The target was a bacterial ABM domain-containing protein. The site, approached here by an antibody Fv, ran from a helix through an exposed loop into a strand. All structures and binding effects below were computed, so however plausible, they remain unmeasured predictions.

Target: MAVFAIFTYEVKPGRLNDFMAKLGEAASPKFNSEIMPQSVRLFRNTVPGPDTDSLILVIEYADMAAYGARTAFENQNSEWKQLFSSQPDSPEILRSVQLLTEFTP

Starting antibody, numbered sequentially along each chain: VH: QVQLVQSGAEVKKPGASVKVSCKGSGYTDDDWLNHWVRQAPGQRLEWIGEIISDTGETKYNQKFKGRVTLTVDISASTAYMELSSLRSEDTAVYYCARESLGELVIKEIWGQGTLVTVSS VL: DVVMTQSPLSLPVTPGEPASISCRSSQSLTKYFGFIPLNWYLQKPGQSPQLLIYGASNRASGVPDRFSGSGSGTDFTLKISRVEAEDVGVYYCMQRKGVRLTFGQGTKVEIK

Predicted starting complex, target first:
Amino acid sequence: MAVFAIFTYEVKPGRLNDFMAKLGEAASPKFNSEIMPQSVRLFRNTVPGPDTDSLILVIEYADMAAYGARTAFENQNSEWKQLFSSQPDSPEILRSVQLLTEFTP
Amino acid sequence: QVQLVQSGAEVKKPGASVKVSCKGSGYTDDDWLNHWVRQAPGQRLEWIGEIISDTGETKYNQKFKGRVTLTVDISASTAYMELSSLRSEDTAVYYCARESLGELVIKEIWGQGTLVTVSS
Amino acid sequence: DVVMTQSPLSLPVTPGEPASISCRSSQSLTKYFGFIPLNWYLQKPGQSPQLLIYGASNRASGVPDRFSGSGSGTDFTLKISRVEAEDVGVYYCMQRKGVRLTFGQGTKVEIK
Repeated sequence: MAVFAIFTYEVKPGRLNDFMAKLGEAASPKFNSEIMPQSVRLFRNTVPGPDTDSLILVIEYADMAAYGARTAFENQNSEWKQLFSSQPDSPEILRSVQLLTEFTP
Repeated sequence: QVQLVQSGAEVKKPGASVKVSCKGSGYTDDDWLNHWVRQAPGQRLEWIGEIISDTGETKYNQKFKGRVTLTVDISASTAYMELSSLRSEDTAVYYCARESLGELVIKEIWGQGTLVTVSS
Repeated sequence: DVVMTQSPLSLPVTPGEPASISCRSSQSLTKYFGFIPLNWYLQKPGQSPQLLIYGASNRASGVPDRFSGSGSGTDFTLKISRVEAEDVGVYYCMQRKGVRLTFGQGTKVEIK
């Protein structure tokens, strides 16, 4: 059963290119693991509301075990953690994280 | 001008080991990933493994199960592949391929290949 | 492991005519940070492989625009709009989902 991790980011004014460079580094094959997400996609929120203009990173995992395996790799990788550590000069602010499964009544 | 130059052809007996070198020139970036790929006569390309220059971290194709060791010498811009317990089916051309890390656009350079012949 | 299957395995062509090579993966190759982890290579006679297409559809530097890649999911295609004599060789697709790389069997393109 697929699992979706949803990261909602606010990008600081004038810092979009810096955030995109960070995501480009995160995409490097040096961060590949035995278990990978099925997809990693970036969206822009275009409907007026509390998250207007936010960037949404949607990560699909094959199942909860794949989510756990990939997350464990990330937590043990110091270079990955450094890349995403929150600093005063970071181009982004992480606003929320959701972990979803498809609802099929 | 960026290029990779591999060590020369080798003839080995079964049970021996071989070490192939892959030296880069024209690179100014010490952060790269080096793949090793082989091609036996009439066969498809087969991935052997990879090594990251700055960390020395390796990933291996399990088919080679403990017979392959990848290393780097960053100061010489050289990657090495050592394959032990050679068998006749290890006769192949061995290629290195290298890409710079941190770029979204893949720029990948291949060495000229090293023929390793394993014969009794 | 992801198995890559090419067809045809042999493709005799007439110069000036189009050519098309198919590659199918045993698992879906979906976008990862904006690119599909699928490459195409050409190995000309007596040469090492050279990268033609990366991310399923992006031409590598110096590759003529007669080469194009397309596809998604499990089905991918390399097209040569007008084959030239210098295009002979073996074409390989390769996947890079995760830590393991696997290649298709190769498609030998030759002038008939």

## Trial 1

Heavy p.Lys59Ile, heavy p.Leu104Gln and light p.Tyr32Phe changed residues touching target Asn32, Gly24 and a patch around Met36, respectively. There was reason to expect weaker binding. No reliable pose emerged to explain why, and the start remained the working design.

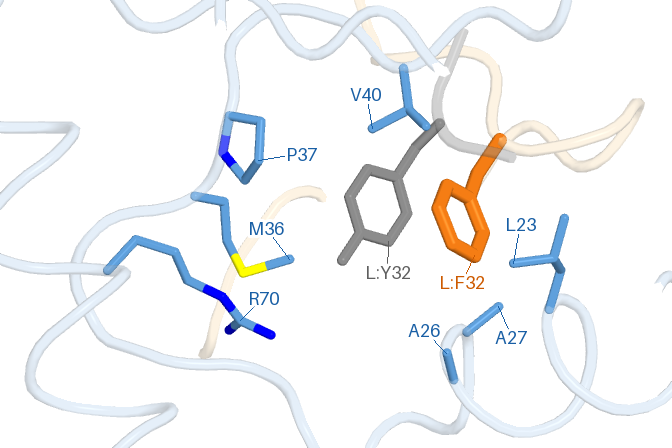
Light p.Tyr32Phe, old side chain gray and new orange, with target Ala27, Met36, Pro37 and Val40 in blue. Dashes in these pictures mark polar contacts in a single prediction; some don't hold up in repeat predictions, and the text doesn't count them.

## Trial 2

Light p.Lys31Tyr, p.Tyr32Leu and p.Arg96Thr replaced partners of the target's Val40 backbone, Met36 patch and Pro29. With these adopted, the antibody was predicted to bind far more loosely. Its placement was uncertain, but leucine may have covered the patch less well than a ring.

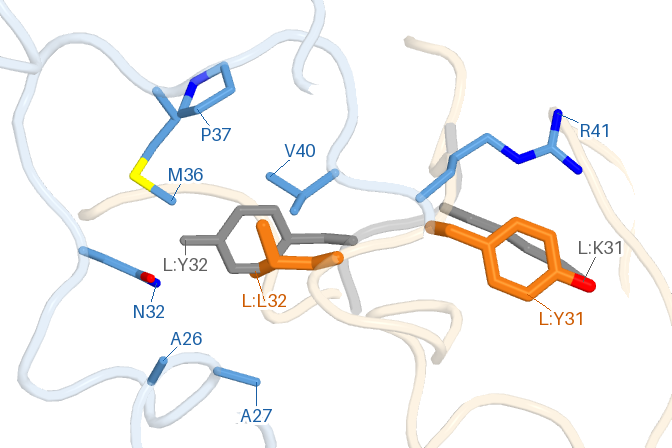
Light p.Tyr32Leu and p.Lys31Tyr with target Met36, Pro37, Val40 and Arg41.

## Trial 3

Heavy p.Leu101Asp replaced a leucine lying against target Pro29 and Lys30, and light p.Gly98Gln a glycine whose backbone hydrogen-bonded to target Asn32. Recognition was expected to deteriorate sharply. No dependable structure resulted, though burying a charge or crowding the glycine's position could be costly.

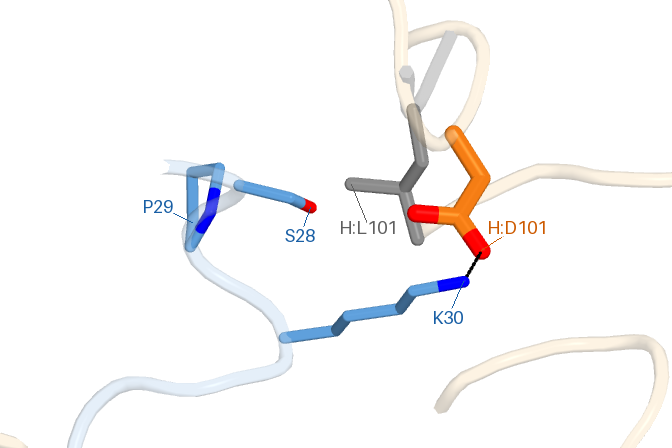
Heavy p.Leu101Asp with target Ser28, Pro29 and Lys30.

## Trial 4

Heavy p.Leu33Pro altered a contact with target Pro29, while light p.Phe33Pro replaced a residue that nestled against target Leu23 and paired backbones with Val40. Adding both made predicted binding much weaker. The pose was unresolved, but proline lacks an amide hydrogen and might have disrupted that pairing.

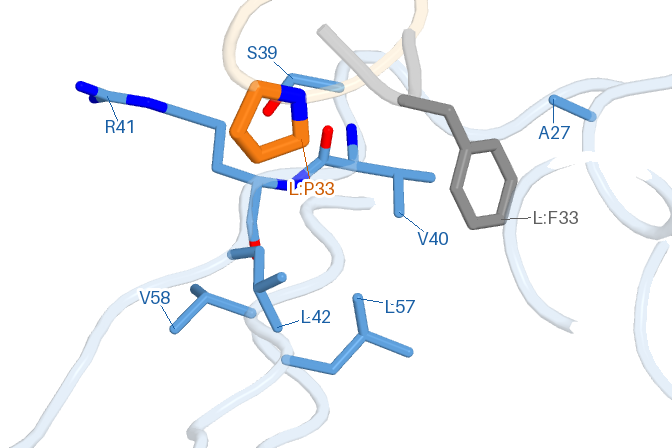
Light p.Phe33Pro, laid onto the earlier pose, with target Val40, Leu42 and Leu57.

## Trial 5

Light p.Phe33Trp, p.Lys97Ser and p.Val99Arg changed that same phenylalanine, a lysine grazing target Gln38, and a valine against target Asn32 to Glu34. Predicted affinity was badly compromised. Without a trustworthy pose, crowding by the larger tryptophan and arginine was only a guess.

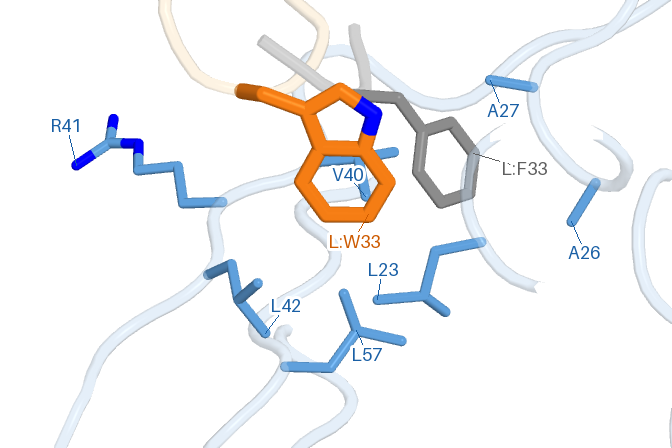
Light p.Phe33Trp with target Leu23, Ala27 and Val40.

## Trial 6

Light p.Phe33Lys, p.Arg96Val and p.Arg100Tyr replaced the ring beside target Leu23, a contact with Pro29 and a salt bridge to Glu34. There was reason to expect far weaker binding. The antibody could not be placed reliably, perhaps because both nonpolar packing and charge pairing suffered.

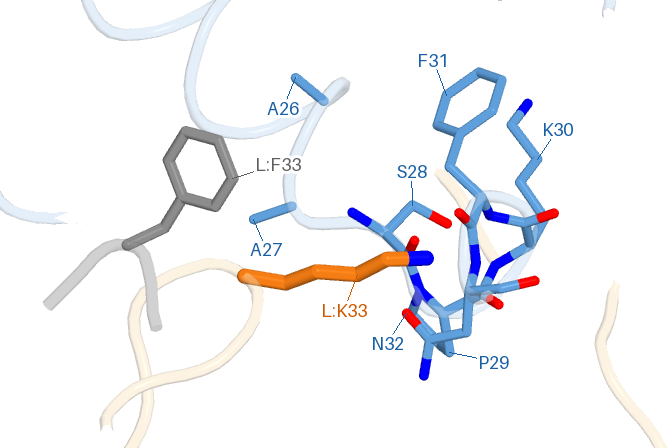
Light p.Phe33Lys, laid onto the earlier pose, with target Ala26 through Asn32.

## Trial 7

Light p.Tyr32Phe and p.Lys97Leu changed the ring on the target's Met36 patch and the lysine near its Gln38. Once they were adopted, modelled binding loosened. No clear pose emerged. Together with trial 1, this hinted that the tyrosine's hydroxyl mattered, though neither trial isolated it.

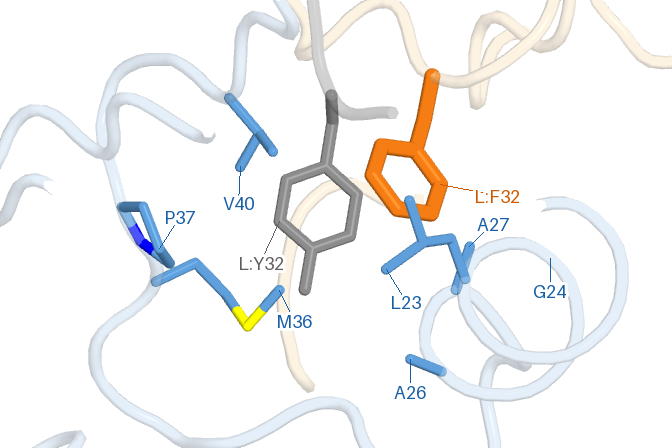
Light p.Tyr32Phe with target Ala27, Met36, Pro37 and Val40.

## Trial 8

Heavy p.Leu104Phe, light p.Thr30Ala and light p.Val99Ile changed partners of target Gly24, the Gln38 backbone and the Asn32 to Glu34 loop. Recognition was predicted to improve, and this became the working design.

Heavy Phe104 reached target Met20 and Leu23 as well as Gly24. Light Ala30 traded a hydrogen bond for packing against target Ser39, and light Ile99 kept the loop contacts. Glycine leaves room on a helix for a flat ring, which plausibly helped, though any of the three mutations could have contributed.

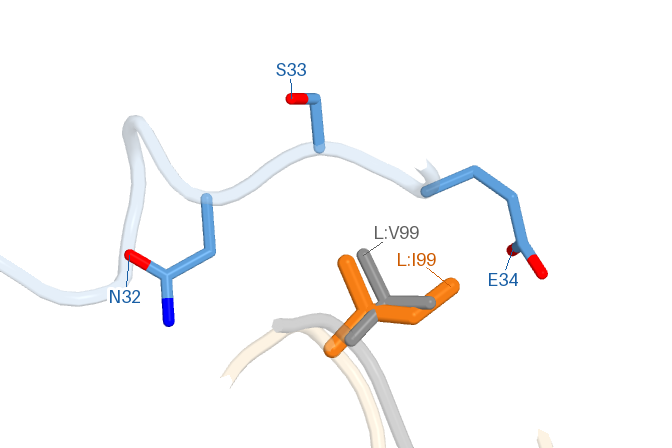
Light p.Val99Ile with target Asn32, Ser33 and Glu34.

## Trial 9

Heavy p.Gly102Asn replaced a glycine skimming the target helix, light p.Leu29Val a residue without steady contact, and light p.Arg100Thr the partner of target Glu34. Adding them was expected to weaken binding greatly. None of the new residues held the target, and light Gly98 lost its bond to target Asn32. The missing salt bridge was a likely contributor.

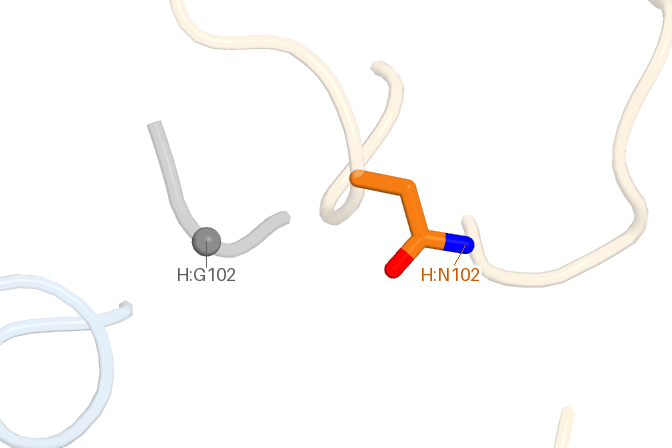
Heavy p.Gly102Asn, with the old binder laid onto the new pose and no target residue close enough to draw.

## Trial 10

Heavy p.Gly102Asn and p.Glu103Ile changed neighbours that only brushed the target helix around Gly24. Predicted affinity was greatly improved, and both joined the working design.

Heavy Asn102 hydrogen-bonded to the target's Ala21 backbone. Heavy Ile103 made a backbone-to-backbone bond with target Gly24 and lay against Gly24 and Ala27, while heavy Asp54 gained a salt bridge to target Lys30. Isoleucine probably suited this small nonpolar surface better than glutamate, and may have helped seat the asparagine, which had found no partner in trial 9.

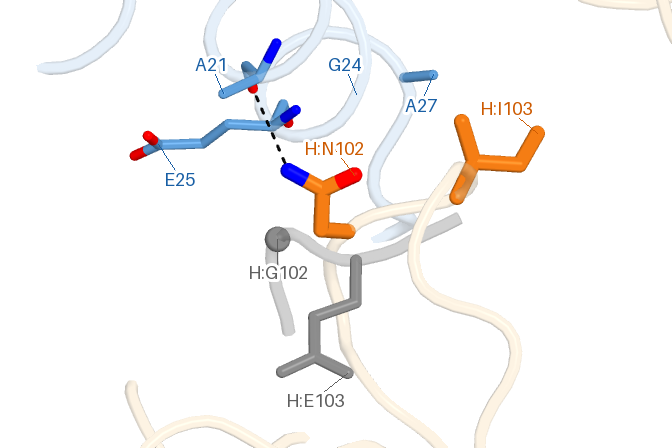
Heavy p.Gly102Asn and p.Glu103Ile with target Ala21, Gly24, Glu25 and Ala27.

## Trial 11

Heavy p.Ile52Leu altered a contact with target Pro29 and Lys30, and heavy p.Ile106Gln a residue with no lasting contact. There was reason to expect stronger binding, and both were carried forward.

The pose shifted, with heavy Leu52 keeping only target Lys30. Heavy Leu33 and Lys59 recovered contacts with target Pro29 and Asn32 that had lapsed in trial 10. One like-charge pairing disappeared, but heavy Glu57 formed another with target Glu79, so the contacts gave no simple explanation.

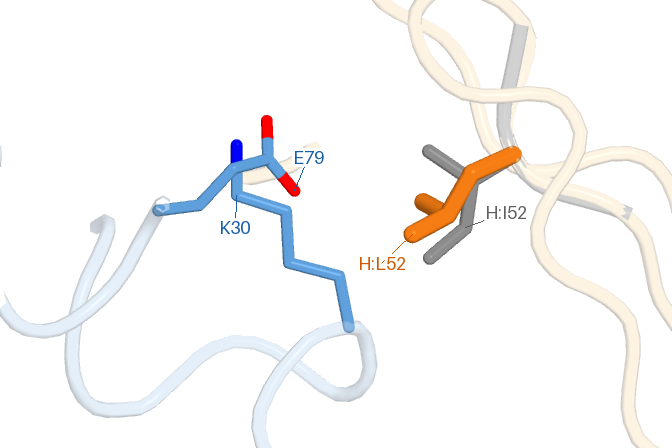
Heavy p.Ile52Leu with target Lys30 and Glu79, the old binder laid onto the new pose.

## Trial 12

Heavy p.Leu101Glu and p.Phe104Leu replaced the leucine against target Lys30 and the ring over the helix. With these adopted, the antibody was predicted to bind much more loosely. Heavy Glu101 formed a salt bridge with target Lys30, but heavy Leu104 fell short of target Met20 and Leu23. The charge pair apparently could not repay the lost nonpolar packing.

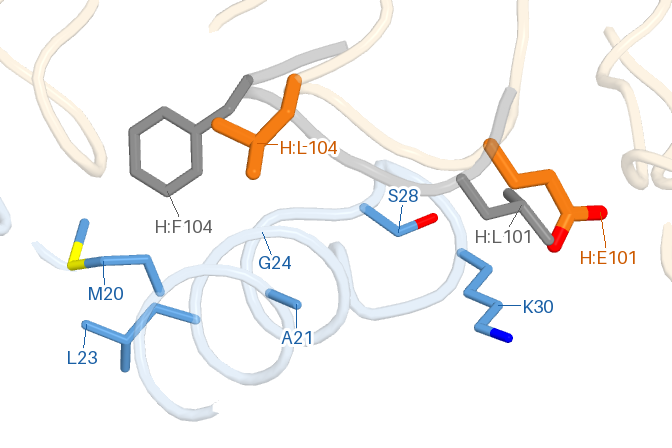
Heavy p.Leu101Glu and p.Phe104Leu with target Met20, Leu23, Gly24 and Lys30.

## Trial 13

Heavy p.Leu52Gly removed a side chain touching target Lys30. Light p.Tyr32His replaced the ring on the target's Met36 patch, by now also hydrogen-bonded to its Pro37 backbone. Recognition was expected to deteriorate markedly. Heavy Gly52 made no stable contact and light His32 packed only against target Ala27, suggesting both were too small.

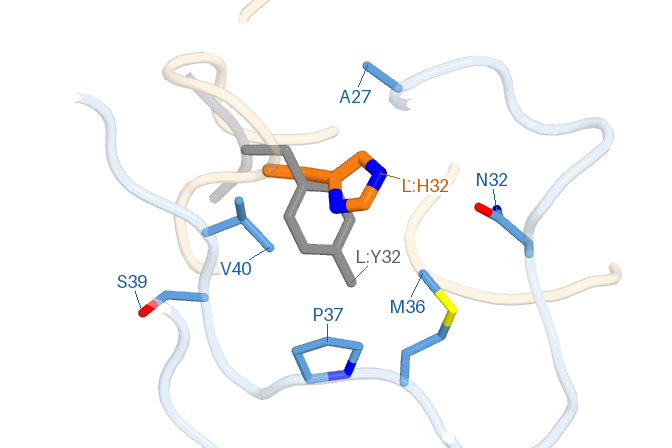
Light p.Tyr32His with target Ala27, Met36, Pro37 and Val40.

## Trial 14

Heavy p.Leu52Ile and p.Asn102Thr changed partners of target Lys30 and Ala21, alongside light p.Leu29Val at a noncontacting position. Adding them made computed binding far weaker. Heavy Ile52 kept its contact, but heavy Thr102 disengaged and neighbouring Ile103 lost its bond to target Gly24. Threonine's shorter, branched side chain may have unseated the loop.

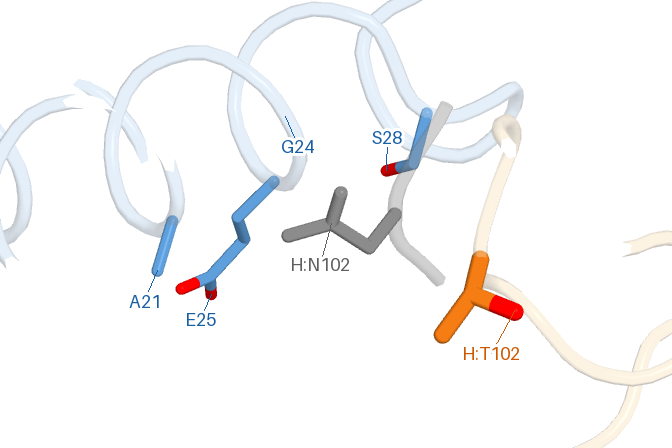
Heavy p.Asn102Thr with target Ala21, Gly24, Glu25 and Ser28.

## Trial 15

Light p.Tyr32His and p.Arg96Lys altered contacts with the target's Met36 patch and Pro29. Predicted affinity was severely compromised. Light His32 left the patch and bonded to the target's Ala27 backbone, while light Lys96 merely grazed target Asn32. Keeping a ring and a positive charge was apparently insufficient without the original shapes.

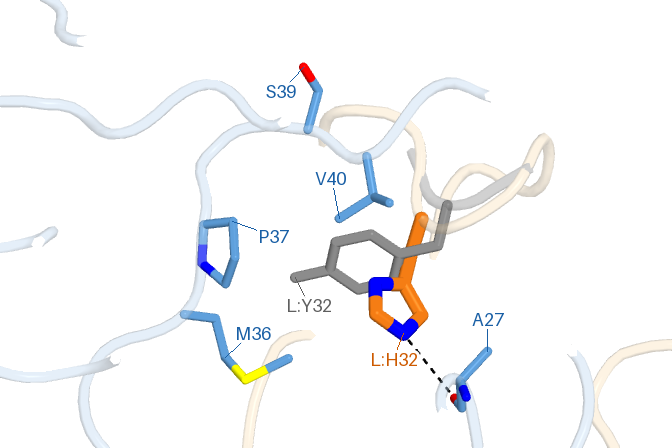
Light p.Tyr32His with target Ala27, Met36, Pro37 and Ser39.

## Trial 16

Heavy p.Glu57Leu, p.Asn102Leu and p.Phe104Asn replaced the acid near target Glu79 and two residues gripping the helix. There was reason to expect much weaker binding. The pose moved, and none of the replacements kept hold of the target. Losing the helix contacts probably outweighed any relief of repulsion.

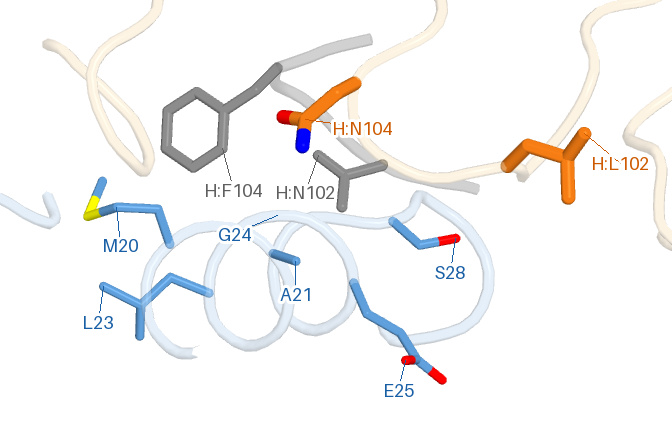
Heavy p.Phe104Asn and p.Asn102Leu with target Met20, Ala21, Leu23 and Gly24.

## Trial 17

Light p.Arg96Asn, p.Gly98Thr and p.Ile99Arg changed residues holding the target loop from Pro29 to Glu34. Once they were adopted, modelled binding became far looser. Light Asn96 and Thr98 only skimmed the loop, and light Arg99 retained just target Asn32. The lost backbone hydrogen bond and poorer fit may both have contributed.

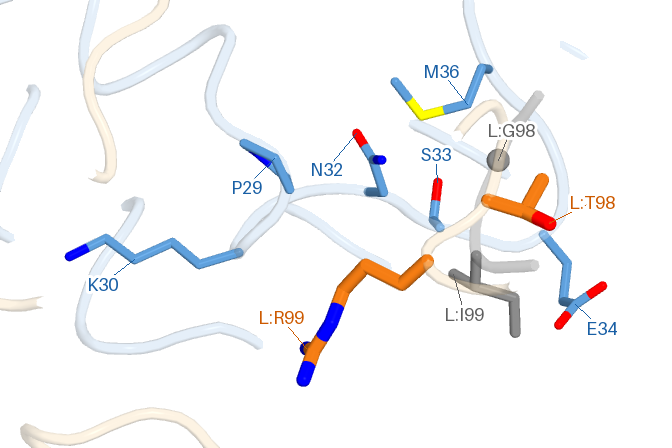
Light p.Ile99Arg and p.Gly98Thr with target Pro29, Asn32, Ser33 and Glu34.

## What the target wants

The best design came from trial 11, included the mutations of trials 8 and 10, and was predicted to bind far better than the start.

Final antibody: VH: QVQLVQSGAEVKKPGASVKVSCKGSGYTDDDWLNHWVRQAPGQRLEWIGEILSDTGETKYNQKFKGRVTLTVDISASTAYMELSSLRSEDTAVYYCARESLNIFVQKEIWGQGTLVTVSS VL: DVVMTQSPLSLPVTPGEPASISCRSSQSLAKYFGFIPLNWYLQKPGQSPQLLIYGASNRASGVPDRFSGSGSGTDFTLKISRVEAEDVGVYYCMQRKGIRLTFGQGTKVEIK

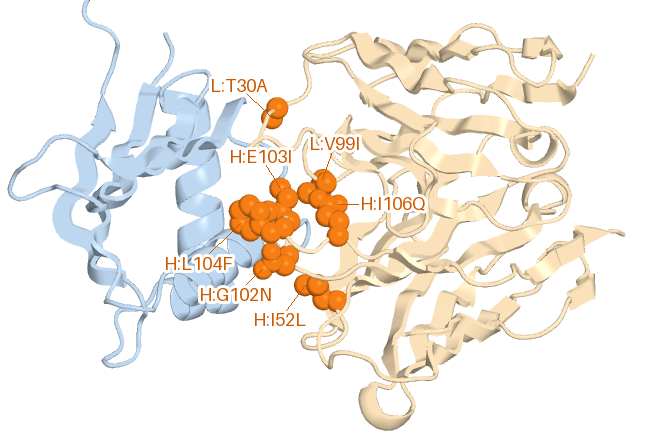
The final complex, target pale blue and binder pale orange, with side chains that differ from the start as orange spheres.

On the target helix around Gly24, the predictions favored a hydrogen-bonding asparagine at heavy 102, a nonpolar isoleucine at heavy 103 and an aromatic ring at heavy 104. Along the strand, they favored light Tyr32 and Phe33 for packing, with the backbones of light 31 and 33 bonded to target Val40. The loop between was best served by leucines at heavy 33, 52 and 101, plus light Arg96, Gly98, a branched nonpolar residue at light 99, and light Arg100 opposite target Glu34.

Because mutations always came in groups, these individual preferences remain inferences. Taken together, the predictions argued against replacing the light chain's two contact rings, giving up its salt bridge, or trading close nonpolar packing for new charges.